A nanobody against the cell division protein ZapA

A glutamate sits on a helix of ZapA, its charge right beside a patch of leucine, alanine, methionine and phenylalanine side chains. This cell division protein, from an unclassified betaproteobacterium, is the target of a nanobody. All structures and binding effects described here are inferred by computation, not observed.

The target sequence is: MGVRFKVVIGEQVYAIEVPEELLREAAEFHAKLDRDMDRGWQMGRQFVDRPDPLQRCQVVADKLLTSIIHDNQATAMLMAGYIAQRMPGAIGVDIDTSGEMQNTELLYA

The starting nanobody is: QVQLVESGGALVQPGGSLRLSCAASGFTSKPAYMRWYRQAPGKEREWVAGMFELLGSRSYEDSVKGRFTISRDDARNTVYLQMNSLKPEDTAVYYCNVIRWRSYWGQGTQVTVSS

A model of the two together, with the target as the first chain:
């Protein structure tokens, strides 16, 4: 089976299907995202030396927003898969569009 | 205008081989994820194989690993399922499925493995 991940962008709501088998296929890609963030990440106005799990999901959520805007479904599936895998229990994300990615919130049932 | 058309289903003896095709048309961009499903009489539709374009990865349901191969011909916009060492348990209607923001399904093609 898989996860249907909710993405809220302002007033719009998207559902992204993430097949369970895709999560296994993407494990190395997701690990690389973590390695990139281990070196620190510019999160808006703040450079964060080593983002914690929530902050990493906020970085990835910003990439998810960009992928949806640019109709890049493959990247959107990978980004949604990251968040679903790293934060079990989350059913979605409400993505900040004001330039303050640390305002992005995970959604729970 | 989106269409998925499967072909290649047939009656075949145990141990035989078949190649299924799924011709895709009407998409403005390549689909992100392509899959084969099957449905045997009296059973739920089950996933068989998948291919994720961005990663170039292929995955298979355990009972078909080593026997089935999913592949793609980009020039023809066609997805294939090569089925070798066929067993009576592989008898089913096989469906092509494509994910491009939403799920698209073909009409199915019948594969029957019987003596």
């Amino acid at each position: 089976m898989g996860v249907r991940f909710k993405v809220v962008i302002g007033e719009q709501v998207y559902a992204i299907e993430v097949p369970e088998e895709l999560l296994r296929e993407a494990a190395e890609f997701h690990a690389k995202l973590d390695r990139d963030m281990d070196r620190g990440w510019q999160m808006g106005r703040q450079f964060v030396d080593r983002p914690d799990p929530l902050q990493r999901c906020q970085v990835v959520a910003d990439k998810l927003l960009t992928s949806i805007i640019h109709d890049n479904q493959a990247t959107a599936m990978l980004m949604a898969g990251y968040i679903a895998q790293r934060m079990p229990g989350a059913i979605g994300v409400d993505i900040d569009t004001s330039g303050e990615m640390q305002n992005t919130e995970l959604l729970y049932a | 205008q989106v269409q998925l058309v499967e072909s290649g289903g047939a009656l075949v003896q145990p141990g035989g081989s078949l190649r299924l095709s799924c011709a895709a048309s009407g998409f403005t961009s390549k689909p992100a994820y392509m899959r084969w499903y099957r449905q045997a009489p009296g059973k739920e539709r089950e996933w068989v194989a998948g291919m994720f374009e961005l990663l170039g990865s292929r995955s298979y349901e355990d009972s078909v690993k080593g026997r089935f191969t999913i592949s793609r011909d980009d020039a023809r916009n066609t997805v294939y399922l090569q089925m070798n060492s066929l067993k009576p348990e592989d008898t089913a209607v096989y469906y092509c499925n494509v994910i491009r923001w939403r799920s698209y399904w073909g009409q199915g093609t019948q594969v029957t493995v019987s003596s």

Numbering runs sequentially along each chain rather than by an antibody scheme. The glutamate is ZapA's Glu25. Each design carries substitutions in the parent, the best nanobody so far, and is compared with it.

I99V, in CDR3, is predicted to be harmful. The parent's Ile99 rests against Glu17 on a target strand, but with valine the nanobody cannot be placed reliably. Valine is one carbon smaller and may fall short of the target surface.

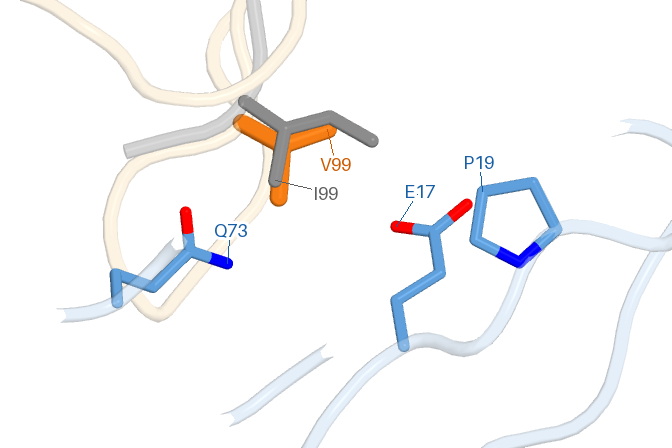
I99V near target Glu17, Pro19 and Gln73, with the old side chain gray, the new one orange and target residues blue. The close-ups each come from a single predicted structure, whose polar contacts are dashed; some don't hold up in repeat predictions, and the text doesn't count them.

With A32S, S59Y, R100H and W101S, the modelled interaction gets much weaker and has no dependable geometry. The parent's Trp101 lies against target Ile68, Asp71, Asn72, Gln73 and Ala76, hydrogen bonding to Asp71 and, through backbone, to Gln73. Serine cannot cover that surface, a likely cost, although no substitution is isolated.

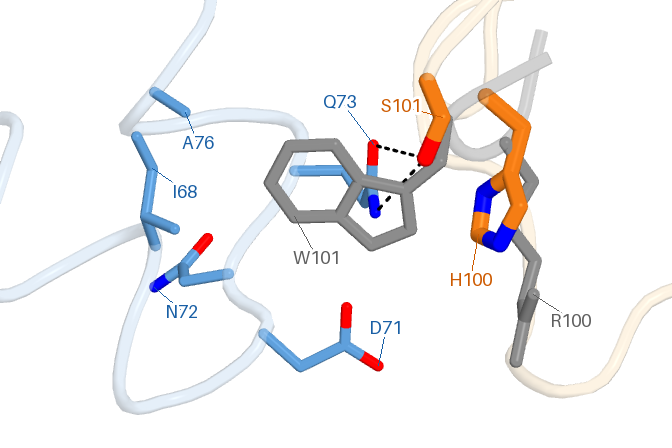
W101S and R100H with target Ile68, Asp71, Asn72, Gln73 and Ala76.

L54I, in CDR2, is predicted to be harmful. The parent's Leu54 touches target Ala74 and Leu78, whereas its isomer leaves the placement uncertain. Isoleucine is equally hydrophobic but branches nearer the backbone, suggesting that shape matters here.

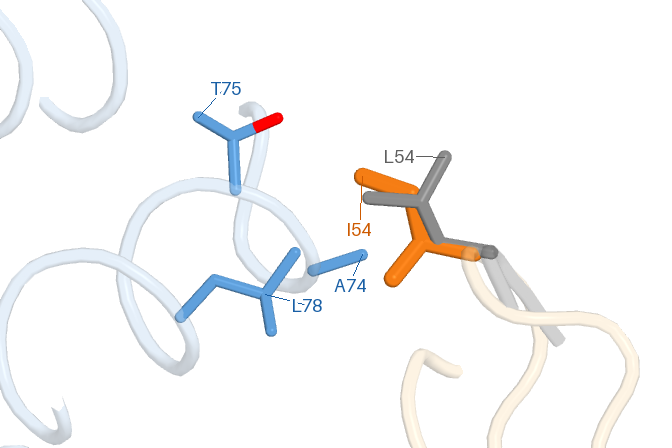
L54I with target Ala74, Thr75 and Leu78.

Combining A32W, Y33V, R35N and R100N makes the modelled interaction far weaker, with no trustworthy arrangement. Valine cannot make Tyr33's hydrogen bond to target Glu25, and asparagine lacks the charge that pairs Arg35 with target Glu17. Tryptophan may also crowd target Gln73 and Ala74. Any of these could contribute.

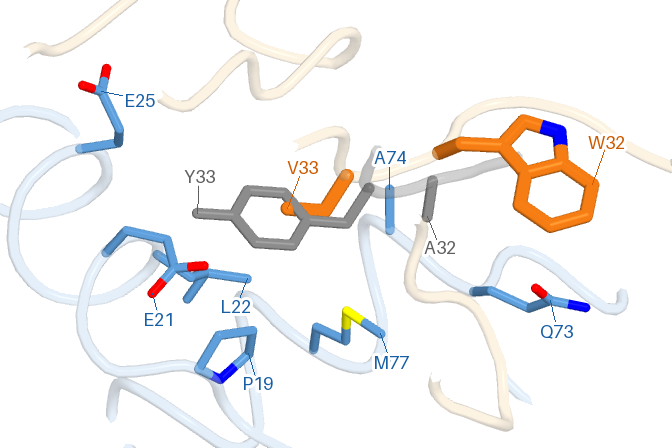
Y33V and A32W with target Pro19, Glu21, Leu22, Glu25, Gln73, Ala74 and Met77.

F52I alone is predicted to be very harmful. In the parent, CDR2's Phe52 spans target Leu22, Ala74 and Leu78; the variant finds no convincing fit. A broad, flat ring probably fills this space between helices better than a branched chain does.

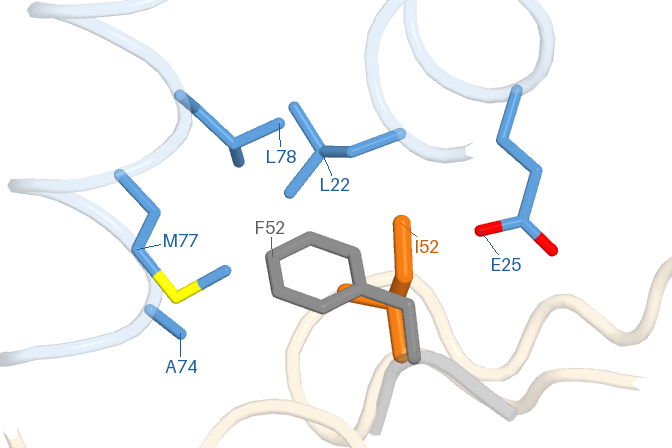
F52I with target Leu22, Glu25, Ala74, Met77 and Leu78.

R100G, in CDR3, makes the modelled interaction much stronger, and this design becomes the parent. Arg100 only grazes target Asp71 and Gln73, and glycine remains marginal. The gains lie in CDR1: Ser29 hydrogen bonds to target Gln73, Ala32 reaches Met77, and Tyr33 reaches Leu22. Removing a long side chain may let the loops settle closer.

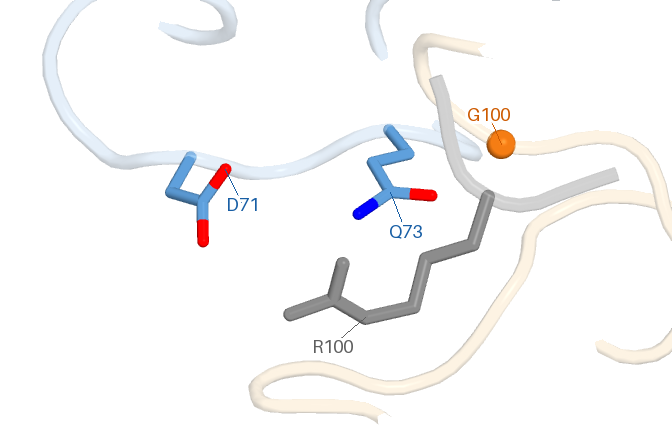
R100G with target Asp71 and Gln73.

S59H is predicted to be harmful. Histidine leans on target Glu21 and Glu25 but gives up serine's hydrogen bond to Glu25. The nanobody's Tyr33 shifts toward Glu21 and away from Leu22 and Glu25, and its Ser57 loses packing against Glu25. In this parent, the larger ring seems to disturb its neighbours.

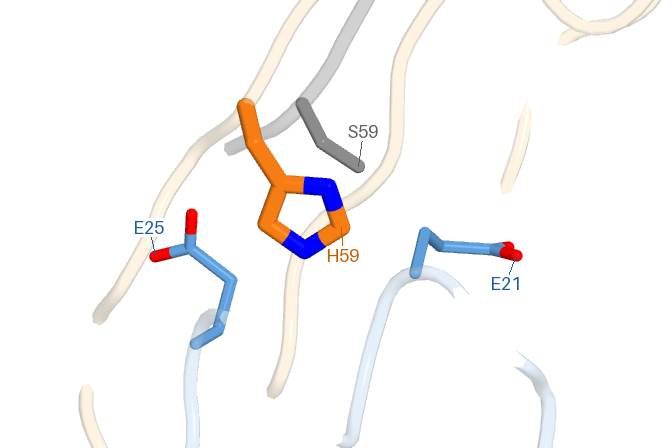
S59H with target Glu21 and Glu25.

Together, K30S and S57T leave the modelled interaction essentially unchanged, and neither is kept. Position 30 only brushes target Gln73 either way, while threonine retains the hydroxyl and the hydrogen bond to target Glu25.

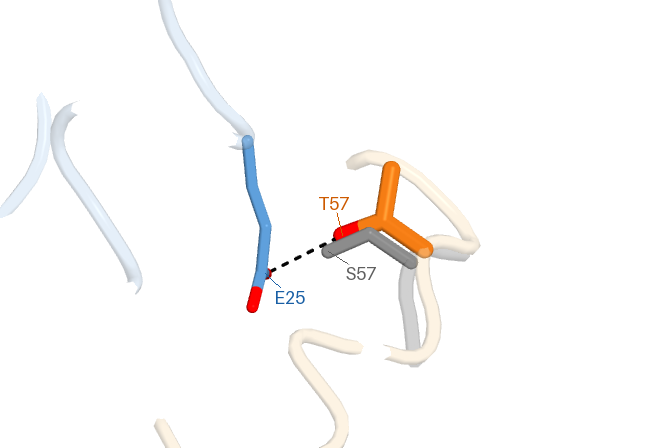
S57T with target Glu25.

E53S is predicted to be harmless, but no improvement, so the parent stands. The nanobody's Glu53 has no lasting target contact, and serine merely skims Ala74. Nearby, Phe52 gains target Met77 while Leu54 loses Leu78.

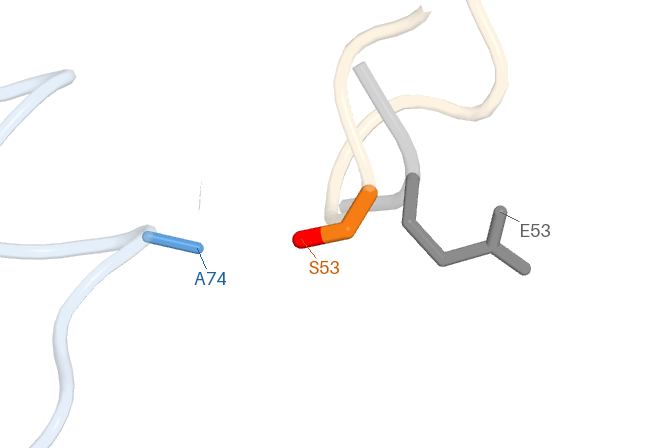
E53S with target Ala74.

With L54N, the modelled interaction gets far weaker. Asparagine still touches target Ala74 and adds a hydrogen bond to Thr75, but loses Leu78, while the nanobody's Tyr33 slips off Leu22. The polar gain apparently cannot repay the hydrophobic loss. Given the isoleucine result, position 54 seems to need both leucine's shape and its nonpolar character.

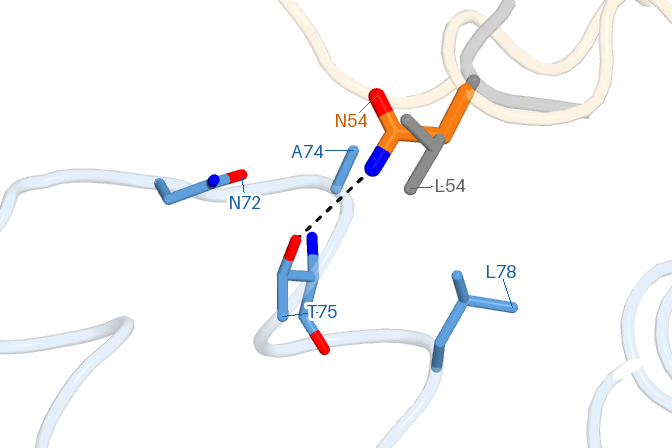
L54N with target Asn72, Ala74, Thr75 and Leu78.

P31L, F52L, L55Y and I99L are jointly predicted to be very harmful, leaving the binding mode unresolved. The ring at position 52 is again removed, and a larger, more polar tyrosine replaces Leu55, which nestles against target Ala26, Phe29 and Leu78. Both are plausible causes, but neither is singled out.

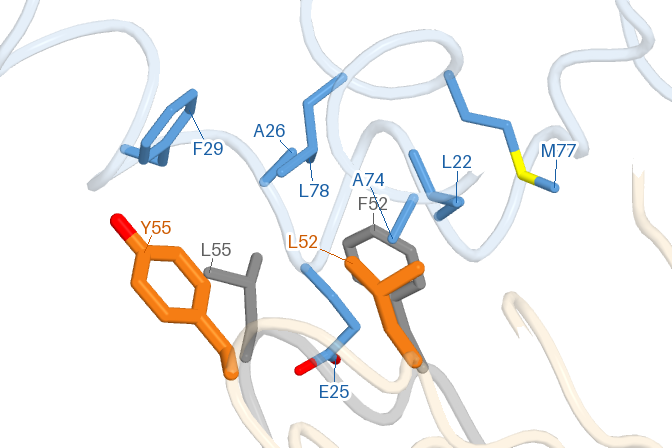
F52L and L55Y with target Leu22, Glu25, Ala26, Phe29, Ala74, Met77 and Leu78.

Pairing G50R with I99L is predicted to be very helpful, and both are carried forward. Where CDR2's glycine makes no steady contact, arginine lies along target Glu21 and forms a salt bridge with Glu25, despite the like charge of target Arg24 nearby. Leu99 keeps isoleucine's contacts with target Glu17, Pro19 and Met77. The nanobody's Thr28 and Ser29 gain hydrogen bonds to Asp71, though Arg35 loses its salt bridge to Glu17. The new charge pair is an attractive explanation, but the two substitutions share the result.

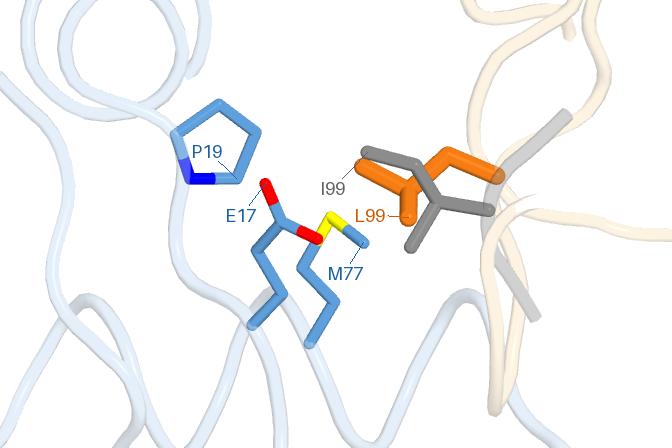
I99L with target Glu17, Pro19 and Met77.

Under Y33F, R50L, F52H and W101G, the modelled interaction weakens greatly and its orientation becomes doubtful. The nanobody loses the hydroxyl and the positive charge that engage target Glu25, acquires a polar ring facing the hydrophobic patch, and sheds Trp101's whole side chain. These effects cannot be separated.

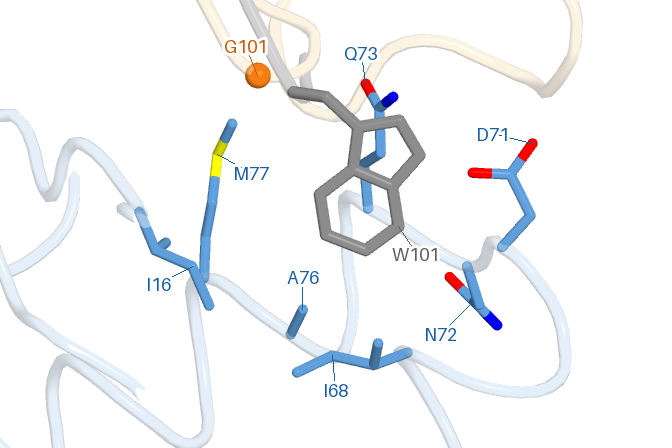
W101G with target Ile16, Ile68, Asp71, Asn72, Gln73, Ala76 and Met77.

K30P, M34Y, E53S and S59H together are predicted to be helpful, and all enter the parent. Unlike lysine, Pro30 makes a backbone hydrogen bond to target Gln73, perhaps by stiffening CDR1. Position 34 stays clear of the target, and Ser53 only brushes Ala74. His59 rests against target Glu25, while the hydrogen bonds to it from positions 57 and 59 disappear. The contacts do not fully explain the gain, and S59H, unfavorable alone in an earlier parent, may simply be tolerated here.

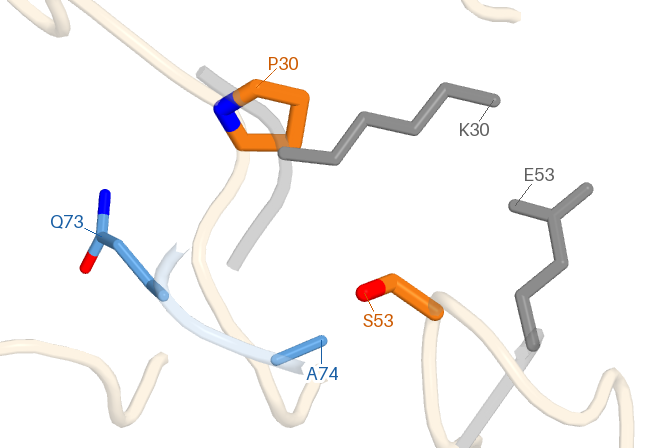
K30P and E53S with target Gln73 and Ala74.

S29G, P30D, Y33V and F52L make the modelled interaction much weaker, with no credible placement. Glycine removes Ser29's hydroxyl from beside target Asp71 and Gln73, and aspartate brings a negative charge toward the same region. The aromatic rings at positions 33 and 52 also go, so the cause may be shared.

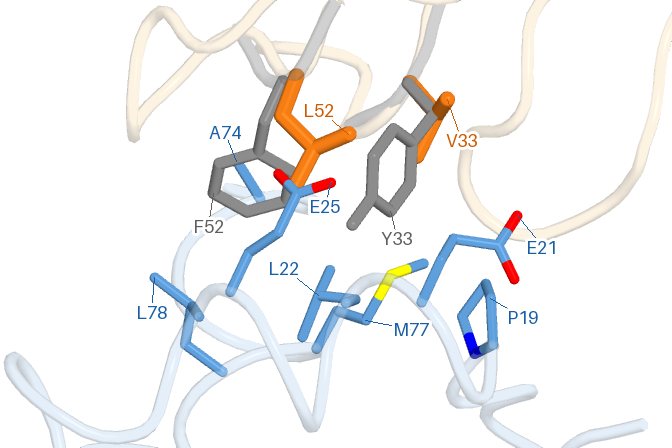
Y33V and F52L with target Pro19, Glu21, Leu22, Glu25, Ala74, Met77 and Leu78.

S57Y is predicted to be harmless, without being a gain, and is not kept. Ser57 has no steady contact in this parent. Tyrosine lies against target Glu25 and Ala26 and hydrogen bonds to the Glu25 backbone, but the nanobody's Leu54 loses Leu78, which may offset the benefit.

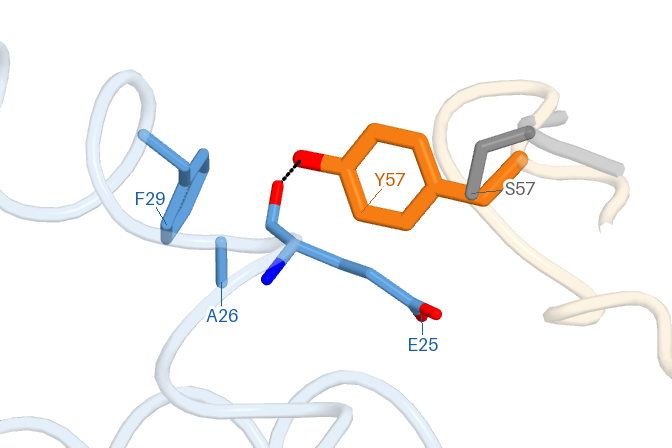
S57Y with target Glu25, Ala26 and Phe29.

The best design therefore carries K30P, M34Y, G50R, E53S, S59H, I99L and R100G. Its modelled interaction is far stronger than the starting nanobody's, and its interface is predicted with confidence.

Its sequence is: QVQLVESGGALVQPGGSLRLSCAASGFTSPPAYYRWYRQAPGKEREWVARMFSLLGSRHYEDSVKGRFTISRDDARNTVYLQMNSLKPEDTAVYYCNVLGWRSYWGQGTQVTVSS

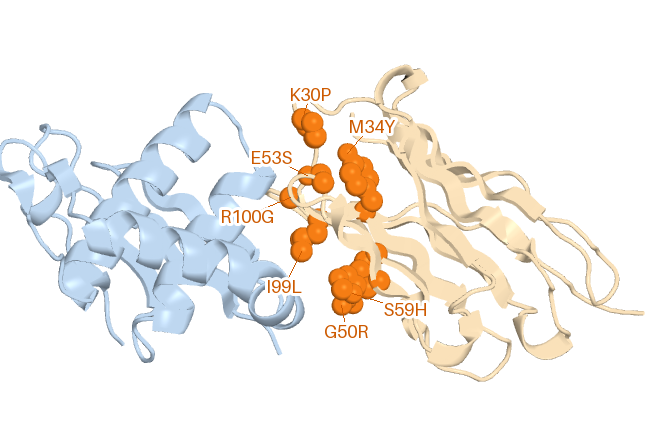
The final complex, with ZapA pale blue, the nanobody pale orange and side chains that differ from the start as orange spheres.

The predictions favor a hydrophobic centre with polar partners around it. The nanobody's Phe52, Leu54 and Leu55 cover the target patch around Leu78, with the clearest evidence for an aromatic ring at 52 and leucine at 54. Leucine or isoleucine at 99 reaches target Glu17, Pro19 and Met77. On the acidic side, Tyr33's hydroxyl and Arg50's charge meet target Glu25, and Arg35 now pairs with Glu21. Thr28, Ser29, the Pro30 backbone and Trp101 hydrogen bond to target Asp71 or Gln73, with Trp101 also supplying broad packing. Support for these polar partners rests on contacts and combined substitutions.

The models prefer glycine to arginine at 100 and allow variety at 53 and 57. They disfavor valine at 99, isoleucine at 52 or 54, and trading the hydrophobic contact at 54 for a hydrogen bond.